The starting design is a 64-residue minibinder with two helices, and its target is a phasin domain-containing protein from Methylobacterium.

Target sequence: MTFQPFDKIPAFDKIPAFDKSGFDSAMKSVSLVARTNQTVGTEMADFTKQSFEHGTATMKKLSEAKTPQSAMEIQAEFMKASYERMVAQAKLVGGLYAELAKEIGKPLEGLTKIKLPATN

Starting design: SFFEPLYPFVALPLRGERILRSLLRFLRRAGGGKSPEAREVIRELERAIRSNRRALRIIAEVLA

Backbone model:
Amino acid sequence: MTFQPFDKIPAFDKIPAFDKSGFDSAMKSVSLVARTNQTVGTEMADFTKQSFEHGTATMKKLSEAKTPQSAMEIQAEFMKASYERMVAQAKLVGGLYAELAKEIGKPLEGLTKIKLPATN
Amino acid sequence: SFFEPLYPFVALPLRGERILRSLLRFLRRAGGGKSPEAREVIRELERAIRSNRRALRIIAEVLA
């Protein structure tokens, strides 16, 4: 149990009178969080699996290398490909969270009227 | 060492599952069965939790 602020609302059933518009906005925000985390989880599992397979294949190539030059080339190719895959994954996941943050701002405005600062 | 750069990305599904379970517990306690919108979101949370658990199993098997 690690997200404790939500664990401190056992008496919430005594505060049911939320505005329906604010309730609908909260439900949309929770739905977006669920979908985004599901997608990120799937992407990270796929990335981890692919990275392991890539590393394992590279270790096999290294064990079969006949010369120091060949081993160095294999290692350099692995490092370049790994870097490119890491950058691509960071962009993908970062984009998913950036989109979530943008979309959450819209529904949460219905939860609190003080959420609306100056228009700038 | 081939796999050390992966560790920061592995933590994301763990954080995600904790958040989803907290939200699910909150909605269930808040009487989420009374609203069609809340019931649908509860189902989405349940699906997302199952999906994240599957992802975590895959990650654990790969890194074991």

The binder lies along a largely helical, hydrophobic surface. Its Phe2, Phe3, Leu6 and Phe9 cover target residues including Met44, Phe47, Phe52, Met59 and Met86. Its second helix follows the target from Met27 to Phe52, with binder Glu44 forming a salt bridge to target Arg35. All structures and binding outcomes here are computed, not measured.

## Candidate 1

Problem: What happens when F26Y in the binder's first helix is paired with L45I in its second?

Solution: The pair is predicted to weaken binding. Binder Phe26 rests on target Ile9 and Phe12, and binder Leu45 on target Val30, but the variant has no reliable placement. Either the added hydroxyl or the altered branching could be responsible.

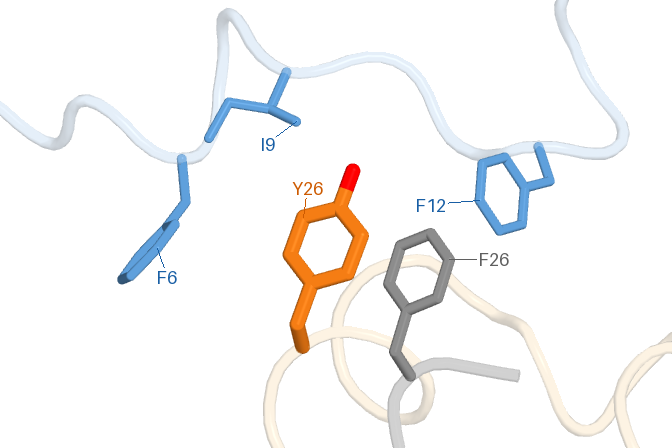
F26Y near target Phe6, Ile9 and Phe12, with the old side chain gray, the new one orange and target residues blue. Dashes in these pictures mark polar contacts in a single prediction; the text follows the consensus of the predictions, so the two can differ.

## Candidate 2

Problem: How does F9L, replacing a ring in the first helix, compare with the start?

Solution: Predicted affinity is lower. Binder Phe9 nestles against target Met44, Met86 and Ala90, whereas the leucine variant cannot be docked with confidence. Leucine may be too small to span this patch.

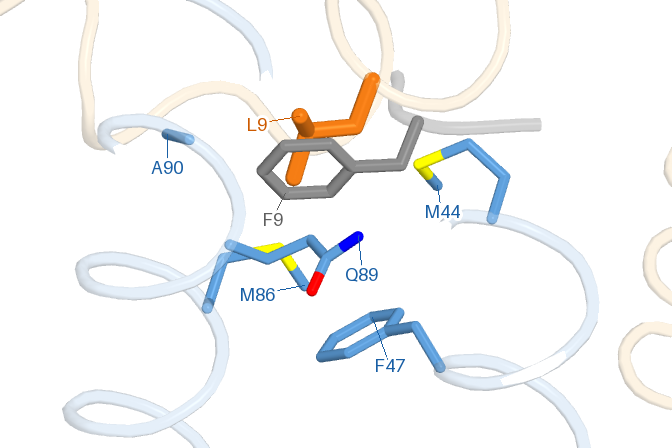
F9L beside target Met44, Phe47 and Met86.

## Candidate 3

Problem: What does A48H do in the second helix?

Solution: It is predicted to be very harmful. Binder Ala48 sits against target Ala34, and the histidine variant's position is uncertain. Facing alanines let helices approach closely, probably leaving little room for a ring.

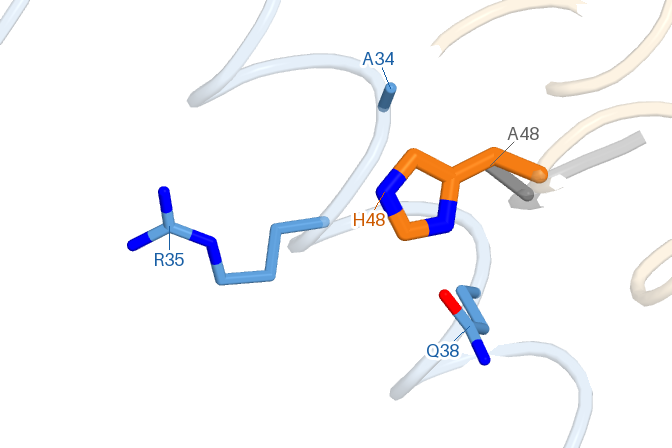
A48H beside target Ala34, Arg35 and Gln38.

## Candidate 4

Problem: How do two larger hydrophobic residues, A48L and A55W, fare?

Solution: They are predicted to weaken binding greatly. The binder's alanines face target Ala34 and Gly41, and no dependable complex emerges without them. Crowding is plausible, though neither change can be blamed individually.

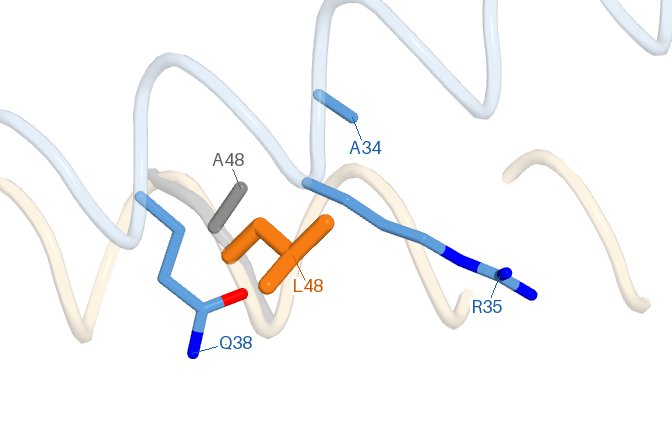
A48L, overlaid on the earlier pose, with target Ala34, Arg35 and Gln38.

## Candidate 5

Problem: What follows from L12I and G16A, both in the first helix?

Solution: Predicted affinity is much higher, and this becomes the running best. Binder residue 12 trades target Val40 and Met44 for Tyr97, while Ala16 grazes target Asn37, as glycine did, and also Tyr97.

Elsewhere, binder Phe2, Leu6 and Phe9 gain target Leu62, Thr48 and Gln89 respectively, while binder Pro13 loses Gly41 and Met44, and Leu20 loses Val33. Alanine may steady the helix and isoleucine may reseat it, but their contributions cannot be separated.

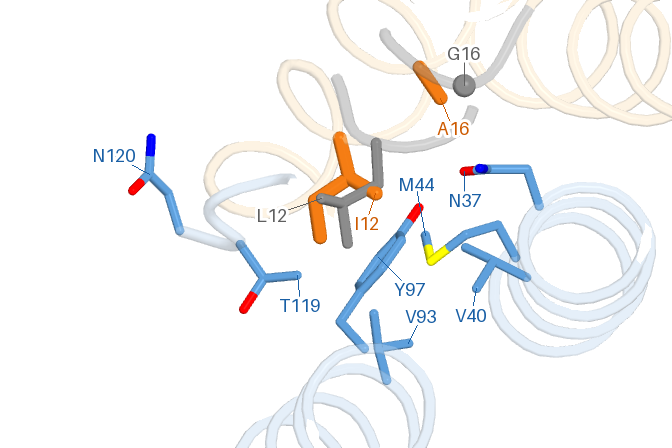
L12I and G16A among target Asn37, Val40, Met44 and Tyr97.

## Candidate 6

Problem: With L12I and G16A in place, what does L45A do?

Solution: It is predicted to weaken binding sharply. Binder Leu45 covers target Val30 and Ala34, and the shortened variant has no trustworthy fit. Alanine probably leaves a gap between the helices.

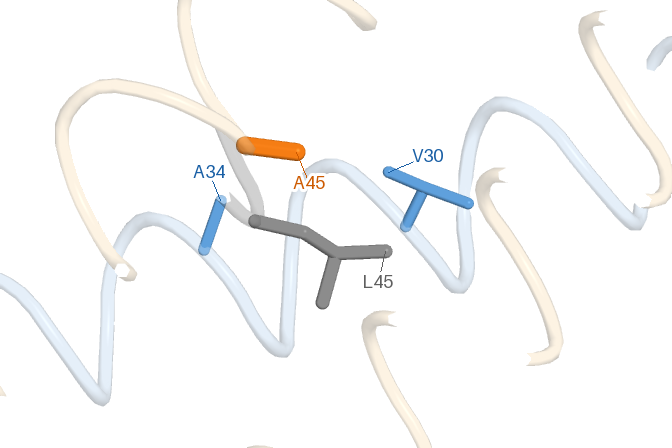
L45A opposite target Val30 and Ala34.

## Candidate 7

Problem: How does L27Y, late in the first helix, affect the running best?

Solution: Predicted affinity is far lower. Binder Leu27 touches target Phe12 and Met27; with tyrosine, the binding arrangement is unresolved. A long ring with a polar tip may fit this nonpolar spot poorly.

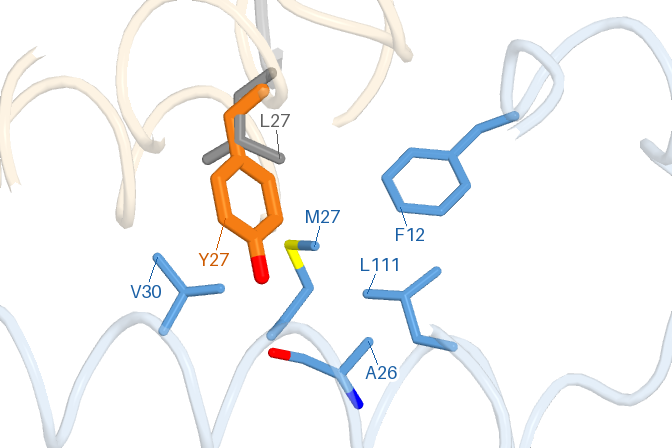
L27Y, overlaid on the earlier pose, with target Phe12, Met27 and Val30.

## Candidate 8

Problem: What comes of F2Q in the opening loop together with S51Y in the second helix?

Solution: The combination is predicted to be very harmful. Binder Phe2 lies across target Gly55, Thr58, Met59, Leu62 and Phe78, while binder Ser51 hydrogen-bonds to the target backbone at Gln38 and Thr42. The variant cannot be placed reliably. Losing either the hydrophobic anchor or the compact hydrogen-bonding group could explain this.

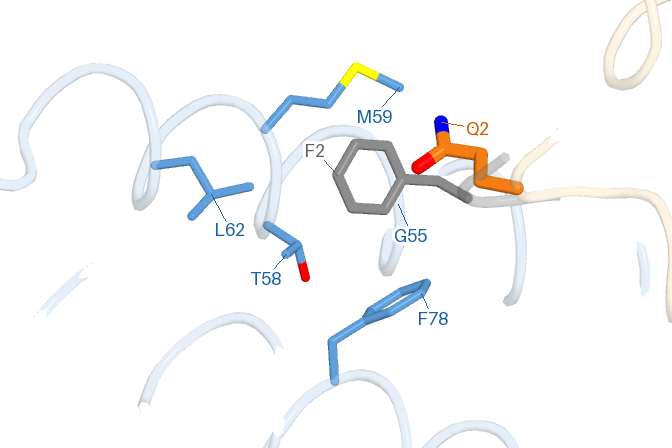
F2Q, overlaid on the earlier pose, with target Met59, Leu62 and Phe78.

## Candidate 9

Problem: What is the effect of adding hydroxyls through F3Y and F26Y?

Solution: Predicted affinity is lower. Binder residue 3 keeps target Phe52 but loses Met59. Binder residue 26 leaves target Phe6, Ile9 and Phe12 and only brushes Ile15. Hydroxyls may suit these oily surfaces poorly, although neither change is tested alone.

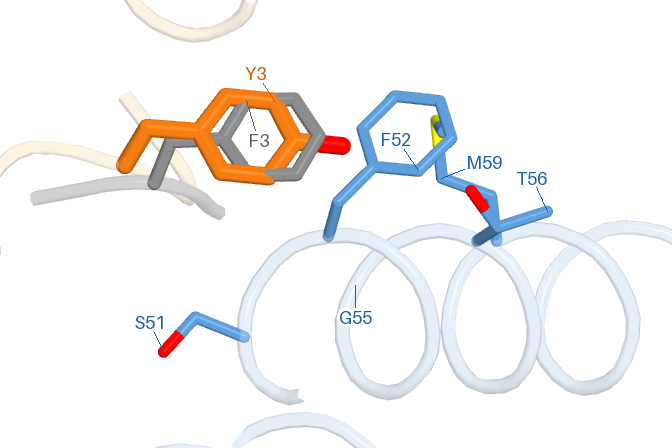
F3Y near target Phe52 and Met59.

## Candidate 10

Problem: How do two glutamines, P8Q and R47Q, compare with the running best?

Solution: They are predicted to weaken binding considerably. Binder residue 8 loses its light touch on target Met86, and residue 47 still skims target Gln38. Farther away, binder Phe2 loses target Thr58 and Leu62, and binder Phe26 loses target Phe6. The local differences explain little, so the binder may have shifted.

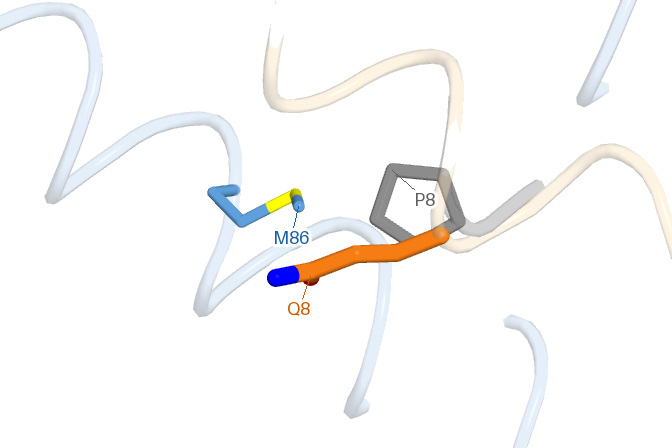
P8Q beside target Met86.

## Candidate 11

Problem: What results from shrinking one side chain with L27G and enlarging another with A55V?

Solution: Predicted affinity falls steeply. Binder Leu27 meets target Phe12 and Met27, and binder Ala55 meets target Gly41 and Ala45; the variant has no convincing placement. Glycine may loosen the helix, or valine may crowd its small neighbors.

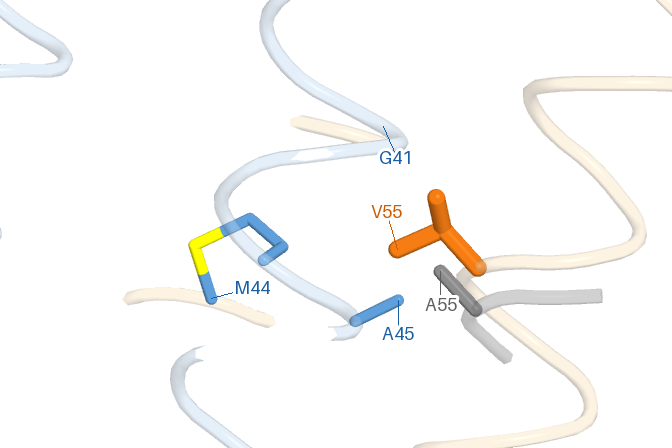
A55V opposite target Gly41, Met44 and Ala45.

## Candidate 12

Problem: How does the first helix take L6F and R15E?

Solution: The pair is predicted to be strongly harmful. Binder residue 6 abandons target Phe47, Thr48 and Ser51 for Met86, while residue 15 has no stable contact either way. Binder Phe2 also loses target Thr58 and Leu62, and Phe3 loses Met59. The ring may displace the opening loop, though the charge reversal could also matter.

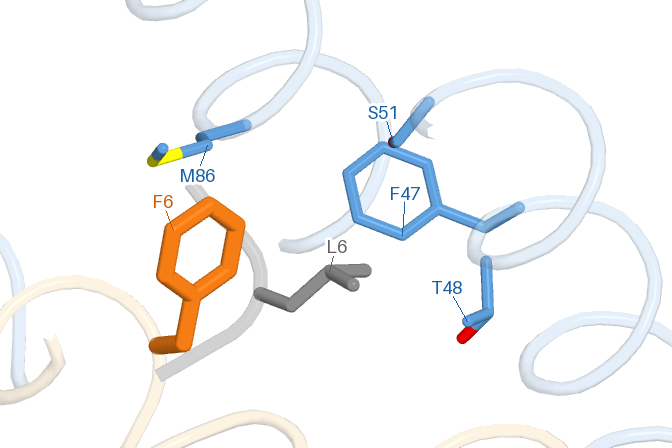
L6F among target Phe47, Thr48, Ser51 and Met86.

## Candidate 13

Problem: What happens with L27F and the charge reversal E44R?

Solution: Predicted affinity is much lower. Binder Leu27 contacts target Phe12 and Met27, while binder Glu44 hydrogen-bonds to target Ser31 and pairs with Arg35. The variant's pose is uncertain. Arginine could repel target Arg35, and the ring at 27 could be too bulky.

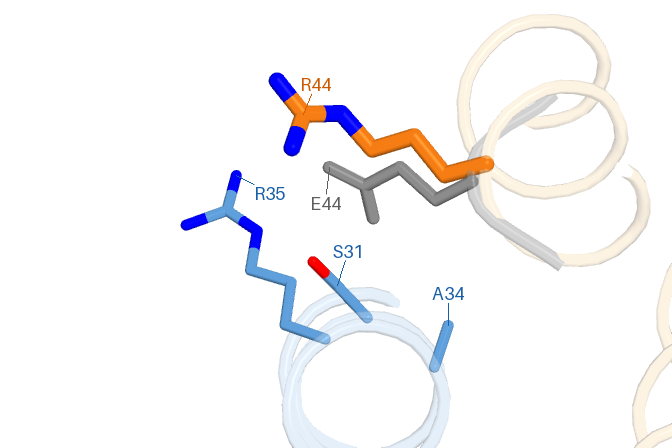
E44R, overlaid on the earlier pose, with target Ser31, Ala34 and Arg35.

## Candidate 14

Problem: How do F26L and A30E, a helical turn apart, fare?

Solution: They are predicted to be helpful and join the running best. Binder Phe26 had touched target Phe6, Ile9 and Phe12, and binder Ala30 had touched Phe12. Neither replacement holds a steady contact, so the contacts do not explain the gain.

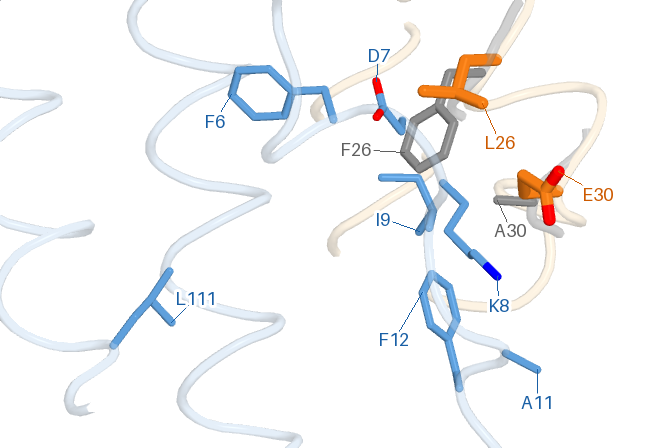
F26L and A30E near target Phe6, Ile9 and Phe12.

## Candidate 15

Problem: What does replacing prolines with rings, P5F and P8Y, do to the updated running best?

Solution: It is predicted to weaken binding severely. Binder Pro5 rests on target Met86 and Pro8 just reaches it, but the variant cannot be positioned confidently. The compact, rigid prolines may help shape the start of the helix.

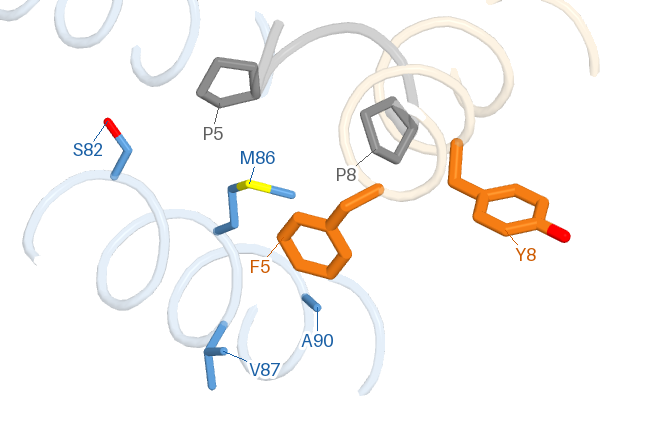
P5F and P8Y, overlaid on the earlier pose, with target Ser82, Met86 and Ala90.

## Candidate 16

Problem: What about P5M alone?

Solution: Predicted affinity is far lower. Binder Met5 keeps target Met86 and adds Met79, and binder Asn52 gains a hydrogen bond to the backbone of target Asn37. However, binder Phe2 loses target Thr58, Met59 and Leu62. Proline probably helps hold that anchor in place, which seems to outweigh the new contacts.

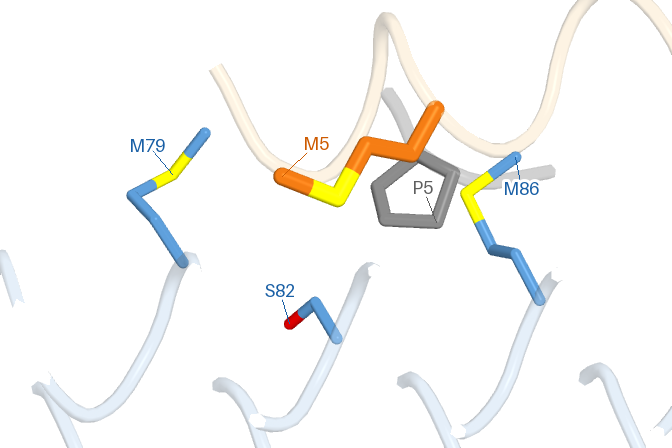
P5M beside target Met79, Ser82 and Met86.

## Candidate 17

Problem: How does the shorter, branched side chain of L27V compare?

Solution: It is predicted to strengthen binding and is carried forward. By now binder Leu27 has no consistent contact, whereas valine settles against target Met27. Binder Leu23 also gains target Phe12, and Glu30 gains Phe18. A compact hydrophobic group may let this end of the helix sit closer.

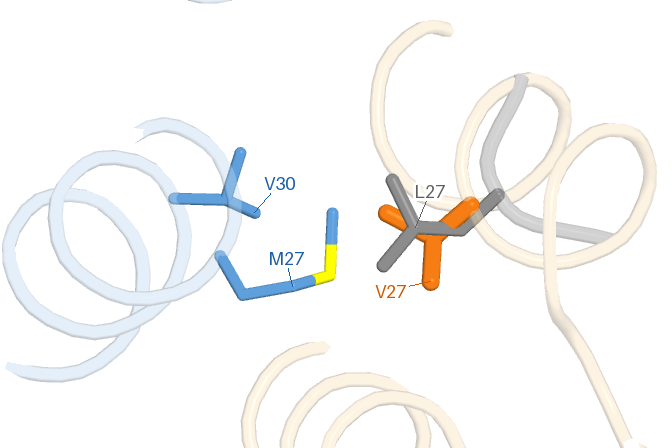
L27V with target Met27 and Val30, the earlier binder overlaid on the variant's pose.

## What this target favors

The best design overall is candidate 17, carrying L12I, G16A, F26L, L27V and A30E. Its interface is modelled with confidence, and its predicted affinity is much higher than the start's.

Final design: SFFEPLYPFVAIPLRAERILRSLLRLVRREGGGKSPEAREVIRELERAIRSNRRALRIIAEVLA

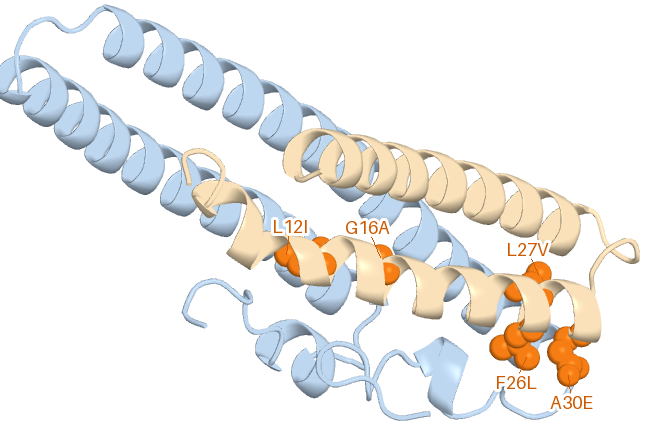
The final complex, with the target pale blue, the binder pale orange and side chains that differ from the start as orange spheres.

The predictions favor a hydrophobic opening segment: binder Phe2 over target Met59, Leu62 and Phe78, Phe3 on Phe52, Leu6 on Phe47, and Phe9 between Met44 and Met86. Binder Pro5 appears to support this arrangement. Further along, they favor Ile12 with Ala16, Leu26 with Glu30, and a compact valine at 27 against target Met27.

In the second helix, they favor leucine at 45 over target Val30 and Ala34, and a small residue at 48. Binder Ala55, the backbone hydrogen bonds of Ser51 and the salt bridge from Glu44 to target Arg35 also look worth keeping, though each was changed only alongside another residue.

They disfavor shrinking binder Phe9 or Leu45, replacing Pro5, and adding bulk at 27 or 48. New contacts appear to be a poor trade when they cost binder Phe2 its hold on the target.